# Side-chain changes in a minibinder for UPF0102 protein EPN37_09795

The target is UPF0102 protein EPN37_09795 from a Chitinophagaceae bacterium, or possibly one domain of it: MARHNDIGKVGEEIAAKHLQDKGFKILSRNWRIEKWEVDIIAEDNEERIFVEVKTRFSEDYGNPADAVTKKKQRYLISAANLYANQNNYEGKMRFDVVCVYLEKGKKAIVEHIEEAFY

The starting binder has 93 residues: ESFEEKYRRAERLVDDEIDSDDDDELSEEDRRYKRRAFRRIRRALEDGDIFLAFFLANQYRLRARKLPPRARRRFERIYDLLRPLFYAELRAQ

In silico complex, binder last:
Amino acid sequence: MARHNDIGKVGEEIAAKHLQDKGFKILSRNWRIEKWEVDIIAEDNEERIFVEVKTRFSEDYGNPADAVTKKKQRYLISAANLYANQNNYEGKMRFDVVCVYLEKGKKAIVEHIEEAFY
Amino acid sequence: ESFEEKYRRAERLVDDEIDSDDDDELSEEDRRYKRRAFRRIRRALEDGDIFLAFFLANQYRLRARKLPPRARRRFERIYDLLRPLFYAELRAQ
């Protein structure tokens, strides 16, 4: 079995490829400022897109797809505000969620939720 | 001025904008857009969520660039007022 942090890294790679295949430009991966972090920051059609990657291993079958909690939404919003200030970015900002479902011996399934909140 | 005093001033400004019907430059559609925007900011402030309030103010400010200058200035005012509250709250984290 892959360890959980290795699964997360695989999920992020798959998410990044998915975004690139859709024509998104990847600006940053694992972006950090102080205690805030964002999995992927991308750009599409003059929008800055802050992406949360959720990775699931299918042997936990039966767990419902998790919504992004209010606490996590507030966290990501704070990170986006800080990113905009650090980079003098005054354009549109948007939050997406990419869910990656991994199953041994099968092709990964990707669910991309655009504008997941706000 | 204290954080709480600035916060109340932000709430008053938002309430004044929601109650305002004096912007003759706006279509009815644009007036509804403005009221909806400020009502959403008010709800975030009522919930104590300055991070969301500031984010909303910025996003509506950017979309308001299509509006007449007086309307745009109203969004700039709330943005400018919320900005120091955002950074104060951030440092408290």

The target site combines a helical stretch (Arg74 to Asn85), strand residues (Trp36, Met93, Phe95) and loops (Tyr89 to Lys92, and Tyr118). The binder meets it with helices 3 and 4. All structures and outcomes here are model predictions, with no experimental test behind them.

Each design changes the current lead, the best binder so far, and is compared with it.

## Design 1: p.Ala37Arg

What does a long, charged side chain do in helix 2?

Result: The design is expected to be a stronger binder and becomes the current lead. Neither alanine nor arginine touches the target consistently, so the effect may be indirect. Elsewhere, binder Phe55 gains contact with target Ala80, binder Asn58 and the Phe55 backbone form hydrogen bonds to target Asn81, and binder Phe51 leaves target Ser78.

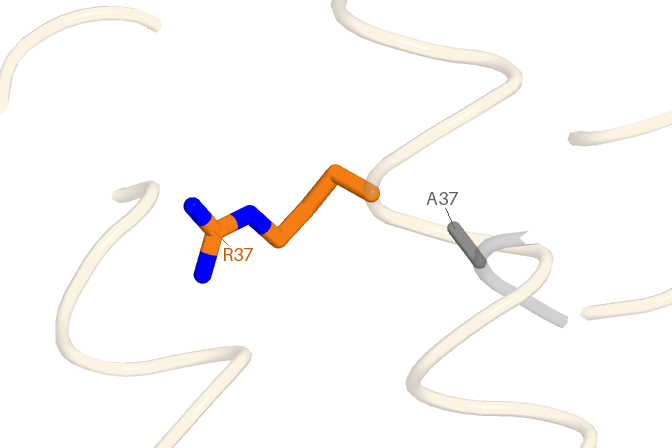
Close-up of p.Ala37Arg, with the old side chain gray and the new one orange; target residues, blue in these close-ups, are too distant to be drawn. The close-ups each come from a single predicted structure, whose polar contacts are dashed; some don't hold up in repeat predictions, and the text doesn't count them.

## Design 2: p.Val14Ile/p.Glu89Ser

What follows from enlarging a side chain in helix 1 and removing a charge from helix 4?

Result: The pair is computed to be favorable and is carried forward. Neither position makes lasting target contact before or after, so contacts do not explain the gain, and neither change can be credited alone.

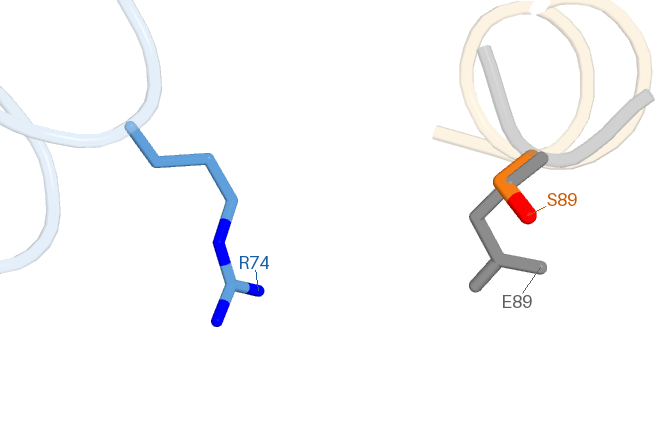
Close-up of p.Glu89Ser with target Arg74.

## Design 3: p.Arg61Asn

How does a shorter, neutral residue fare at position 61 of helix 3?

Result: A much weaker binder is expected, and the current lead stays. Binder Arg61 rests against target Glu90 and forms a salt bridge with it. Asparagine keeps the touch but cannot pair charges, which probably accounts for the loss.

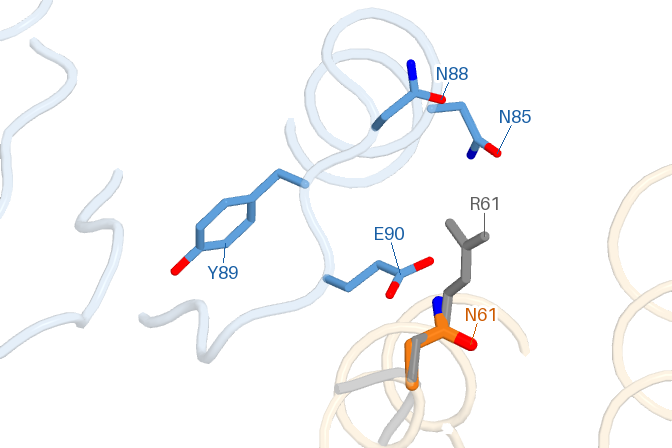
Close-up of p.Arg61Asn with target Asn85, Asn88, Tyr89 and Glu90.

## Design 4: p.Tyr79Phe

What happens when binder Tyr79 gives up its hydroxyl?

Result: The change is computed to be strongly unfavorable and is dropped. Tyrosine hydrogen-bonds to target Asn85, whereas phenylalanine makes no sustained target contact. The hydroxyl appears to be this residue's link to the target.

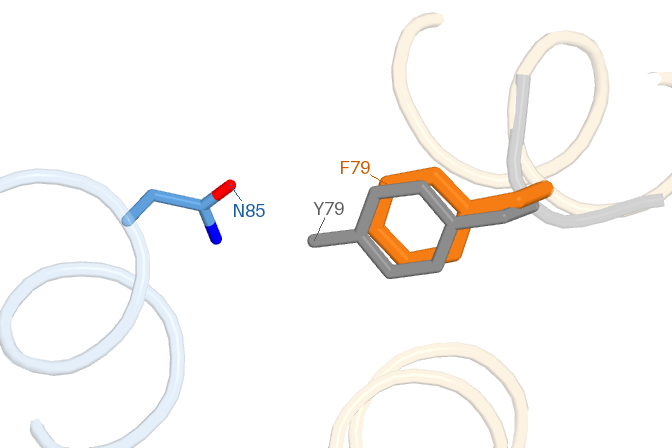
Close-up of p.Tyr79Phe with target Asn85.

## Design 5: p.Phe51Tyr/p.Phe86Gln

How do more polar residues fare in helices 3 and 4?

Result: This design is expected to be a far weaker binder and is set aside. In the current lead, Phe51 lies against target Arg74 and hydrogen-bonds through its backbone to target Asn81, while Phe86 covers target Ser78, Asn81 and Leu82. The variant cannot be placed reliably on the target. Burying new polar groups may be costly, but either change could be responsible.

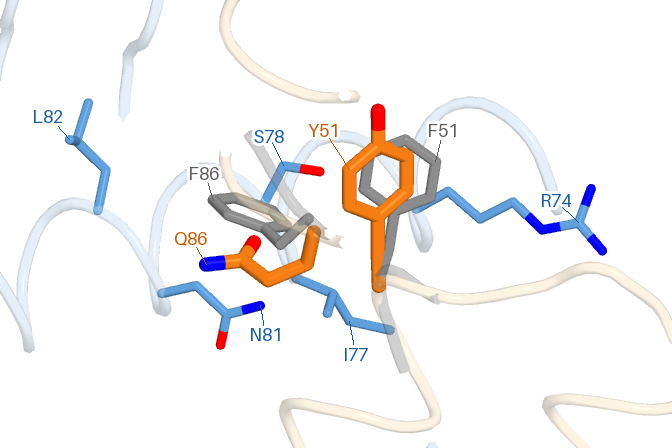
Close-up of p.Phe51Tyr/p.Phe86Gln with target Arg74, Ile77, Ser78, Asn81 and Leu82.

## Design 6: p.Tyr87Ser

What does trading a ring for a small polar group do in helix 4?

Result: The trade is computed to be highly unfavorable, so Tyr87 stays. In the current lead it leans on target Leu82; with serine, the binding arrangement becomes uncertain. Serine is probably too small to cover that hydrophobic side chain.

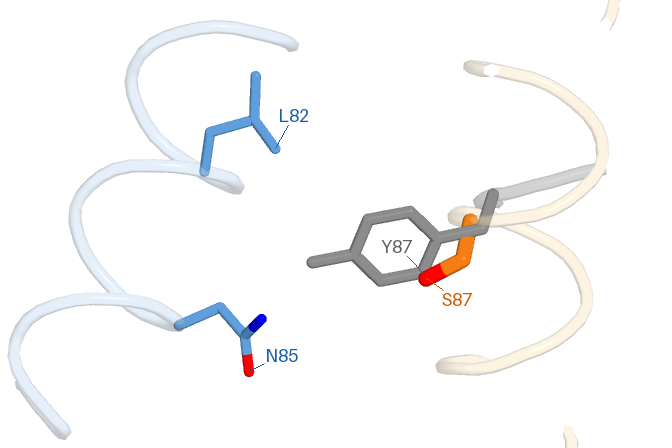
Close-up of p.Tyr87Ser with target Leu82 and Asn85.

## Design 7: p.Phe54Leu

How does leucine compare with phenylalanine at position 54 of helix 3?

Result: The design is expected to be a weaker binder and is not kept. Binder Phe54 spans target Asn81 and Asn85, but leucine reaches only Asn81. A broad, flat ring seems better suited to lying across these neighboring helical turns.

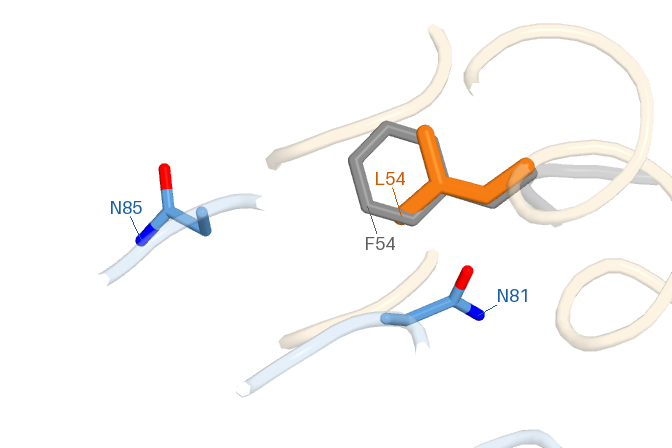
Close-up of p.Phe54Leu with target Asn81 and Asn85.

## Design 8: p.Leu52Met/p.Phe86Tyr

What comes of a flexible chain at position 52 and an added hydroxyl at 86?

Result: Together they are computed to be very unfavorable, and both are discarded. In the current lead, Leu52 touches target Tyr118 and Phe86 sits on target Ser78, Asn81 and Leu82. The variant has no dependable modelled position. The hydroxyl may crowd the target helix, or methionine may fit less snugly; the pair cannot separate these possibilities.

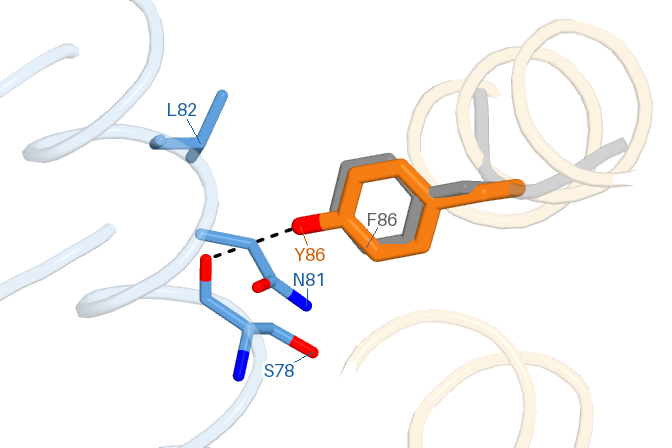
Close-up of p.Phe86Tyr with target Ser78, Asn81 and Leu82.

## Design 9: p.Phe55Tyr/p.Phe86Leu

What if one binder ring gains a hydroxyl and another gives way to leucine?

Result: A far weaker binder is expected, leaving the current lead in place. Binder Phe55 nestles among target Ile77, Ala80, Met93 and Phe95, a hydrophobic pocket where a hydroxyl would plausibly be unwelcome. Leucine at 86 may also cover less of the target helix. The variant's placement is unreliable, and neither change can be singled out.

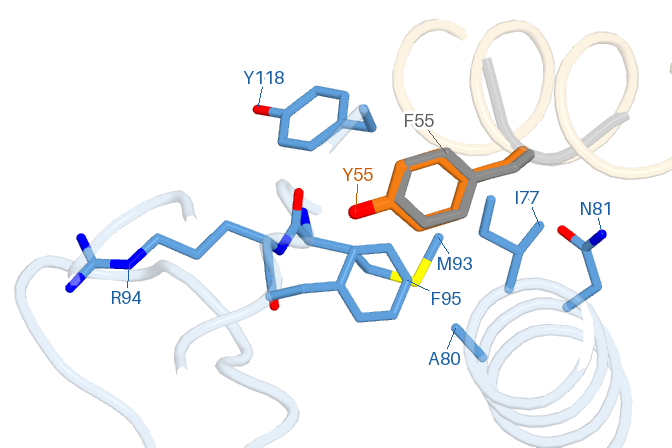
Close-up of p.Phe55Tyr, laid onto the earlier design's pose, with target Ile77, Ala80, Asn81, Met93, Arg94, Phe95 and Tyr118.

## Design 10: p.Leu62Ile

Does the branching of this helix 3 side chain matter?

Result: Isoleucine is computed to be unfavorable and is not adopted. The backbone-to-backbone hydrogen bond with target Glu90 survives, but leucine's packing against target Glu90 and Gly91 disappears. Branching nearer the backbone may leave too little bulk within reach of the loop.

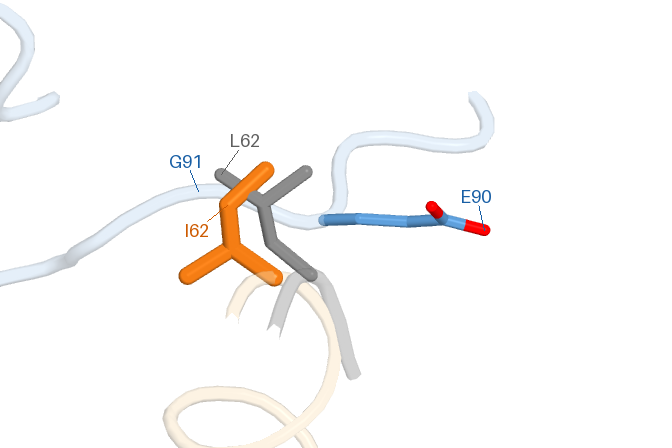
Close-up of p.Leu62Ile with target Glu90 and Gly91.

## Design 11: p.Phe55Trp

How does a larger aromatic residue fare at binder position 55?

Result: The design is expected to be a much weaker binder, so Phe55 remains. Tryptophan still touches target Ile77, Ala80, Met93 and Phe95, but the binder backbone loses its hydrogen bond to target Asn81. The bulkier ring may force the helix to sit differently.

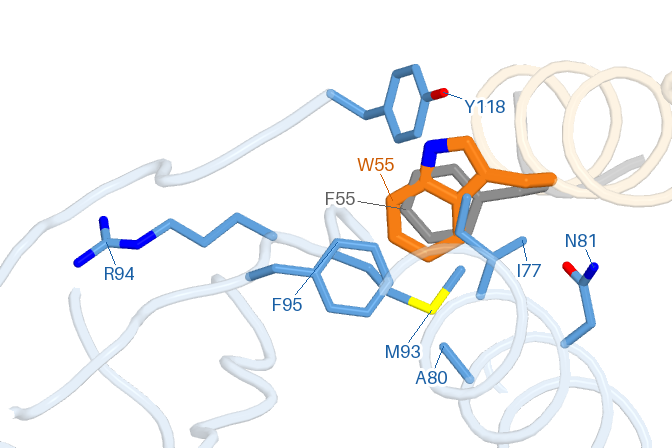
Close-up of p.Phe55Trp with target Ile77, Ala80, Asn81, Met93, Arg94, Phe95 and Tyr118.

## Design 12: p.Phe55Met

What about a flexible, nonaromatic residue at the same position?

Result: This change is computed to be strongly unfavorable and is dropped. Phenylalanine fills the target pocket, whereas the methionine variant finds no convincing placement. Taken with tryptophan, this suggests that the pocket selects for size and shape as well as hydrophobicity.

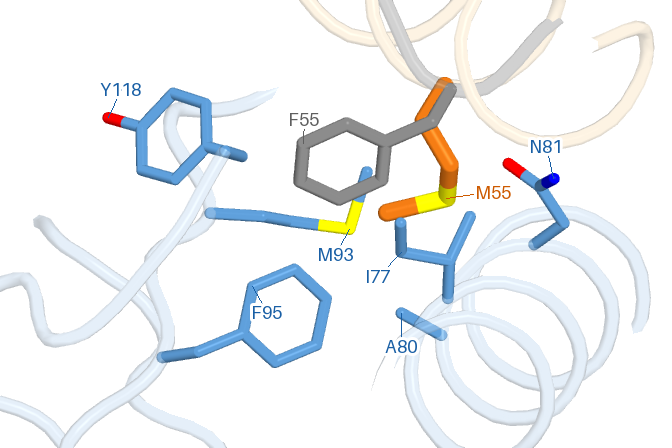
Close-up of p.Phe55Met, laid onto the earlier design's pose, with target Ile77, Ala80, Asn81, Met93, Phe95 and Tyr118.

## Design 13: p.Leu62Trp

How does a larger, aromatic residue fare at binder position 62?

Result: A much stronger binder is expected, and this design becomes the current lead. Tryptophan keeps the backbone hydrogen bond with target Glu90, while its packing shifts from target Glu90 and Gly91 to Gly91 and Lys92. Binder Asn58 also gains contact with target Met93. Glycine leaves the loop backbone exposed, so a wide ring can plausibly lie across it and reach lysine's hydrocarbon stem.

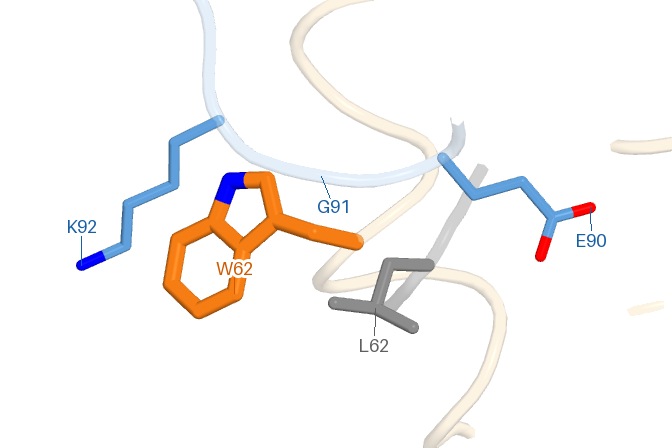
Close-up of p.Leu62Trp with target Glu90, Gly91 and Lys92.

## Design 14: p.Gln59Leu/p.Trp62Lys

What happens when helix 3 gains a leucine and a lysine?

Result: The combination is computed to be highly unfavorable, and the current lead stands. Leu59 touches target Lys92 and Met93 but cannot make glutamine's hydrogen bond to the Met93 backbone. Lys62 touches target Glu90, yet loses the backbone bond there and the packing on Gly91 and Lys92. Binder Phe55 gains target Tyr118, while binder Asn58 leaves Met93. The losses at either changed position could explain the outcome.

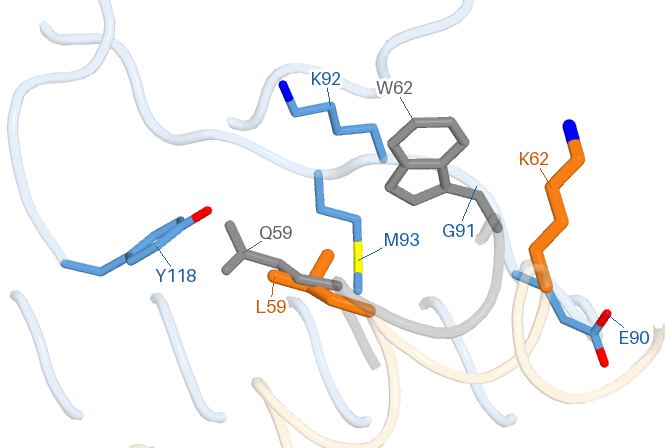
Close-up of p.Gln59Leu/p.Trp62Lys with target Glu90, Gly91, Lys92, Met93 and Tyr118.

## Design 15: p.Arg65Ala/p.Arg91Lys

What follows from replacing arginines in helices 3 and 4?

Result: The pair is computed to be roughly neutral, and the current lead is retained. Alanine gives up the contact that binder Arg65 makes with target Glu90, while binder position 91 has no persistent target contact with either residue. The Arg65 contact seems dispensable, unless the changes offset each other.

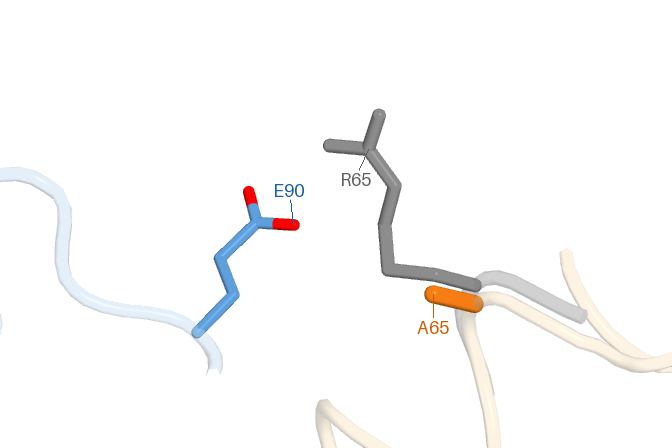
Close-up of p.Arg65Ala with target Glu90.

## Design 16: p.Arg83Met/p.Phe86Leu

How do methionine and leucine fare together in helix 4?

Result: The design is expected to be a far weaker binder and is not kept. In the current lead, Arg83 only grazes target Asn85, whereas Phe86 covers target Ser78, Asn81 and Leu82. The variant's binding arrangement is unresolved. Losing the ring is the likelier cause, though Phe86 is never changed alone.

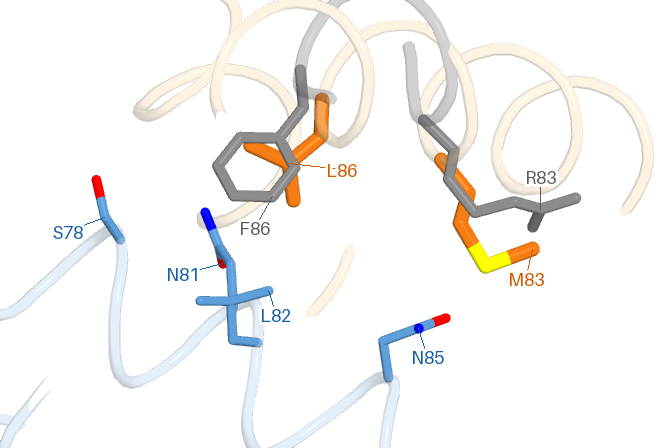
Close-up of p.Arg83Met/p.Phe86Leu with target Ser78, Asn81, Leu82 and Asn85.

## The final design

Design 13 is the best overall, carrying p.Val14Ile/p.Ala37Arg/p.Leu62Trp/p.Glu89Ser. Its interface is predicted with confidence, and it is expected to be a much stronger binder than the starting design.

Final sequence: ESFEEKYRRAERLIDDEIDSDDDDELSEEDRRYKRRRFRRIRRALEDGDIFLAFFLANQYRWRARKLPPRARRRFERIYDLLRPLFYASLRAQ

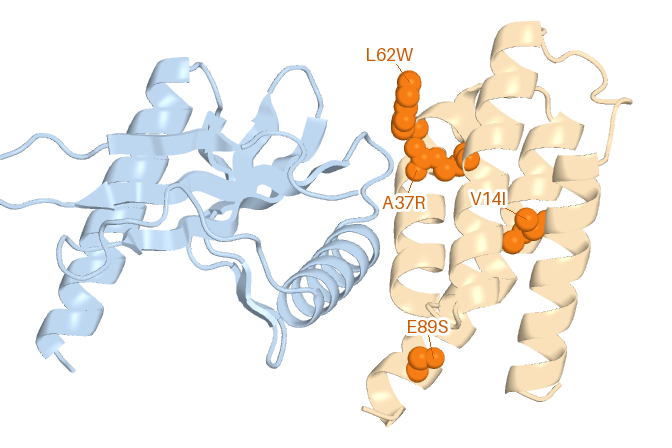
The whole final complex, with the target pale blue, the binder pale orange and side chains that differ from the start as orange spheres.

## What this target wants from a binder

On binder helix 3, the predictions favor Phe55 in the pocket of target Ile77, Ala80, Met93 and Phe95, and Phe54 against the target helix. At the target loop, they favor broad Trp62 over Gly91 and Lys92, with positively charged Arg61 beside Glu90.

They also favor Tyr87 against target Leu82, and the hydroxyl of Tyr79, although its bond to target Asn85 is not among the final design's contacts. Keeping binder Phe51, Leu52, Gln59 and Phe86 looks prudent, on evidence from paired changes only. Binder Arg65 appears more tolerant.

The predictions argue against a larger or more flexible residue at binder position 55, isoleucine at 62, smaller residues at 54 or 87, and loss of the charge at 61.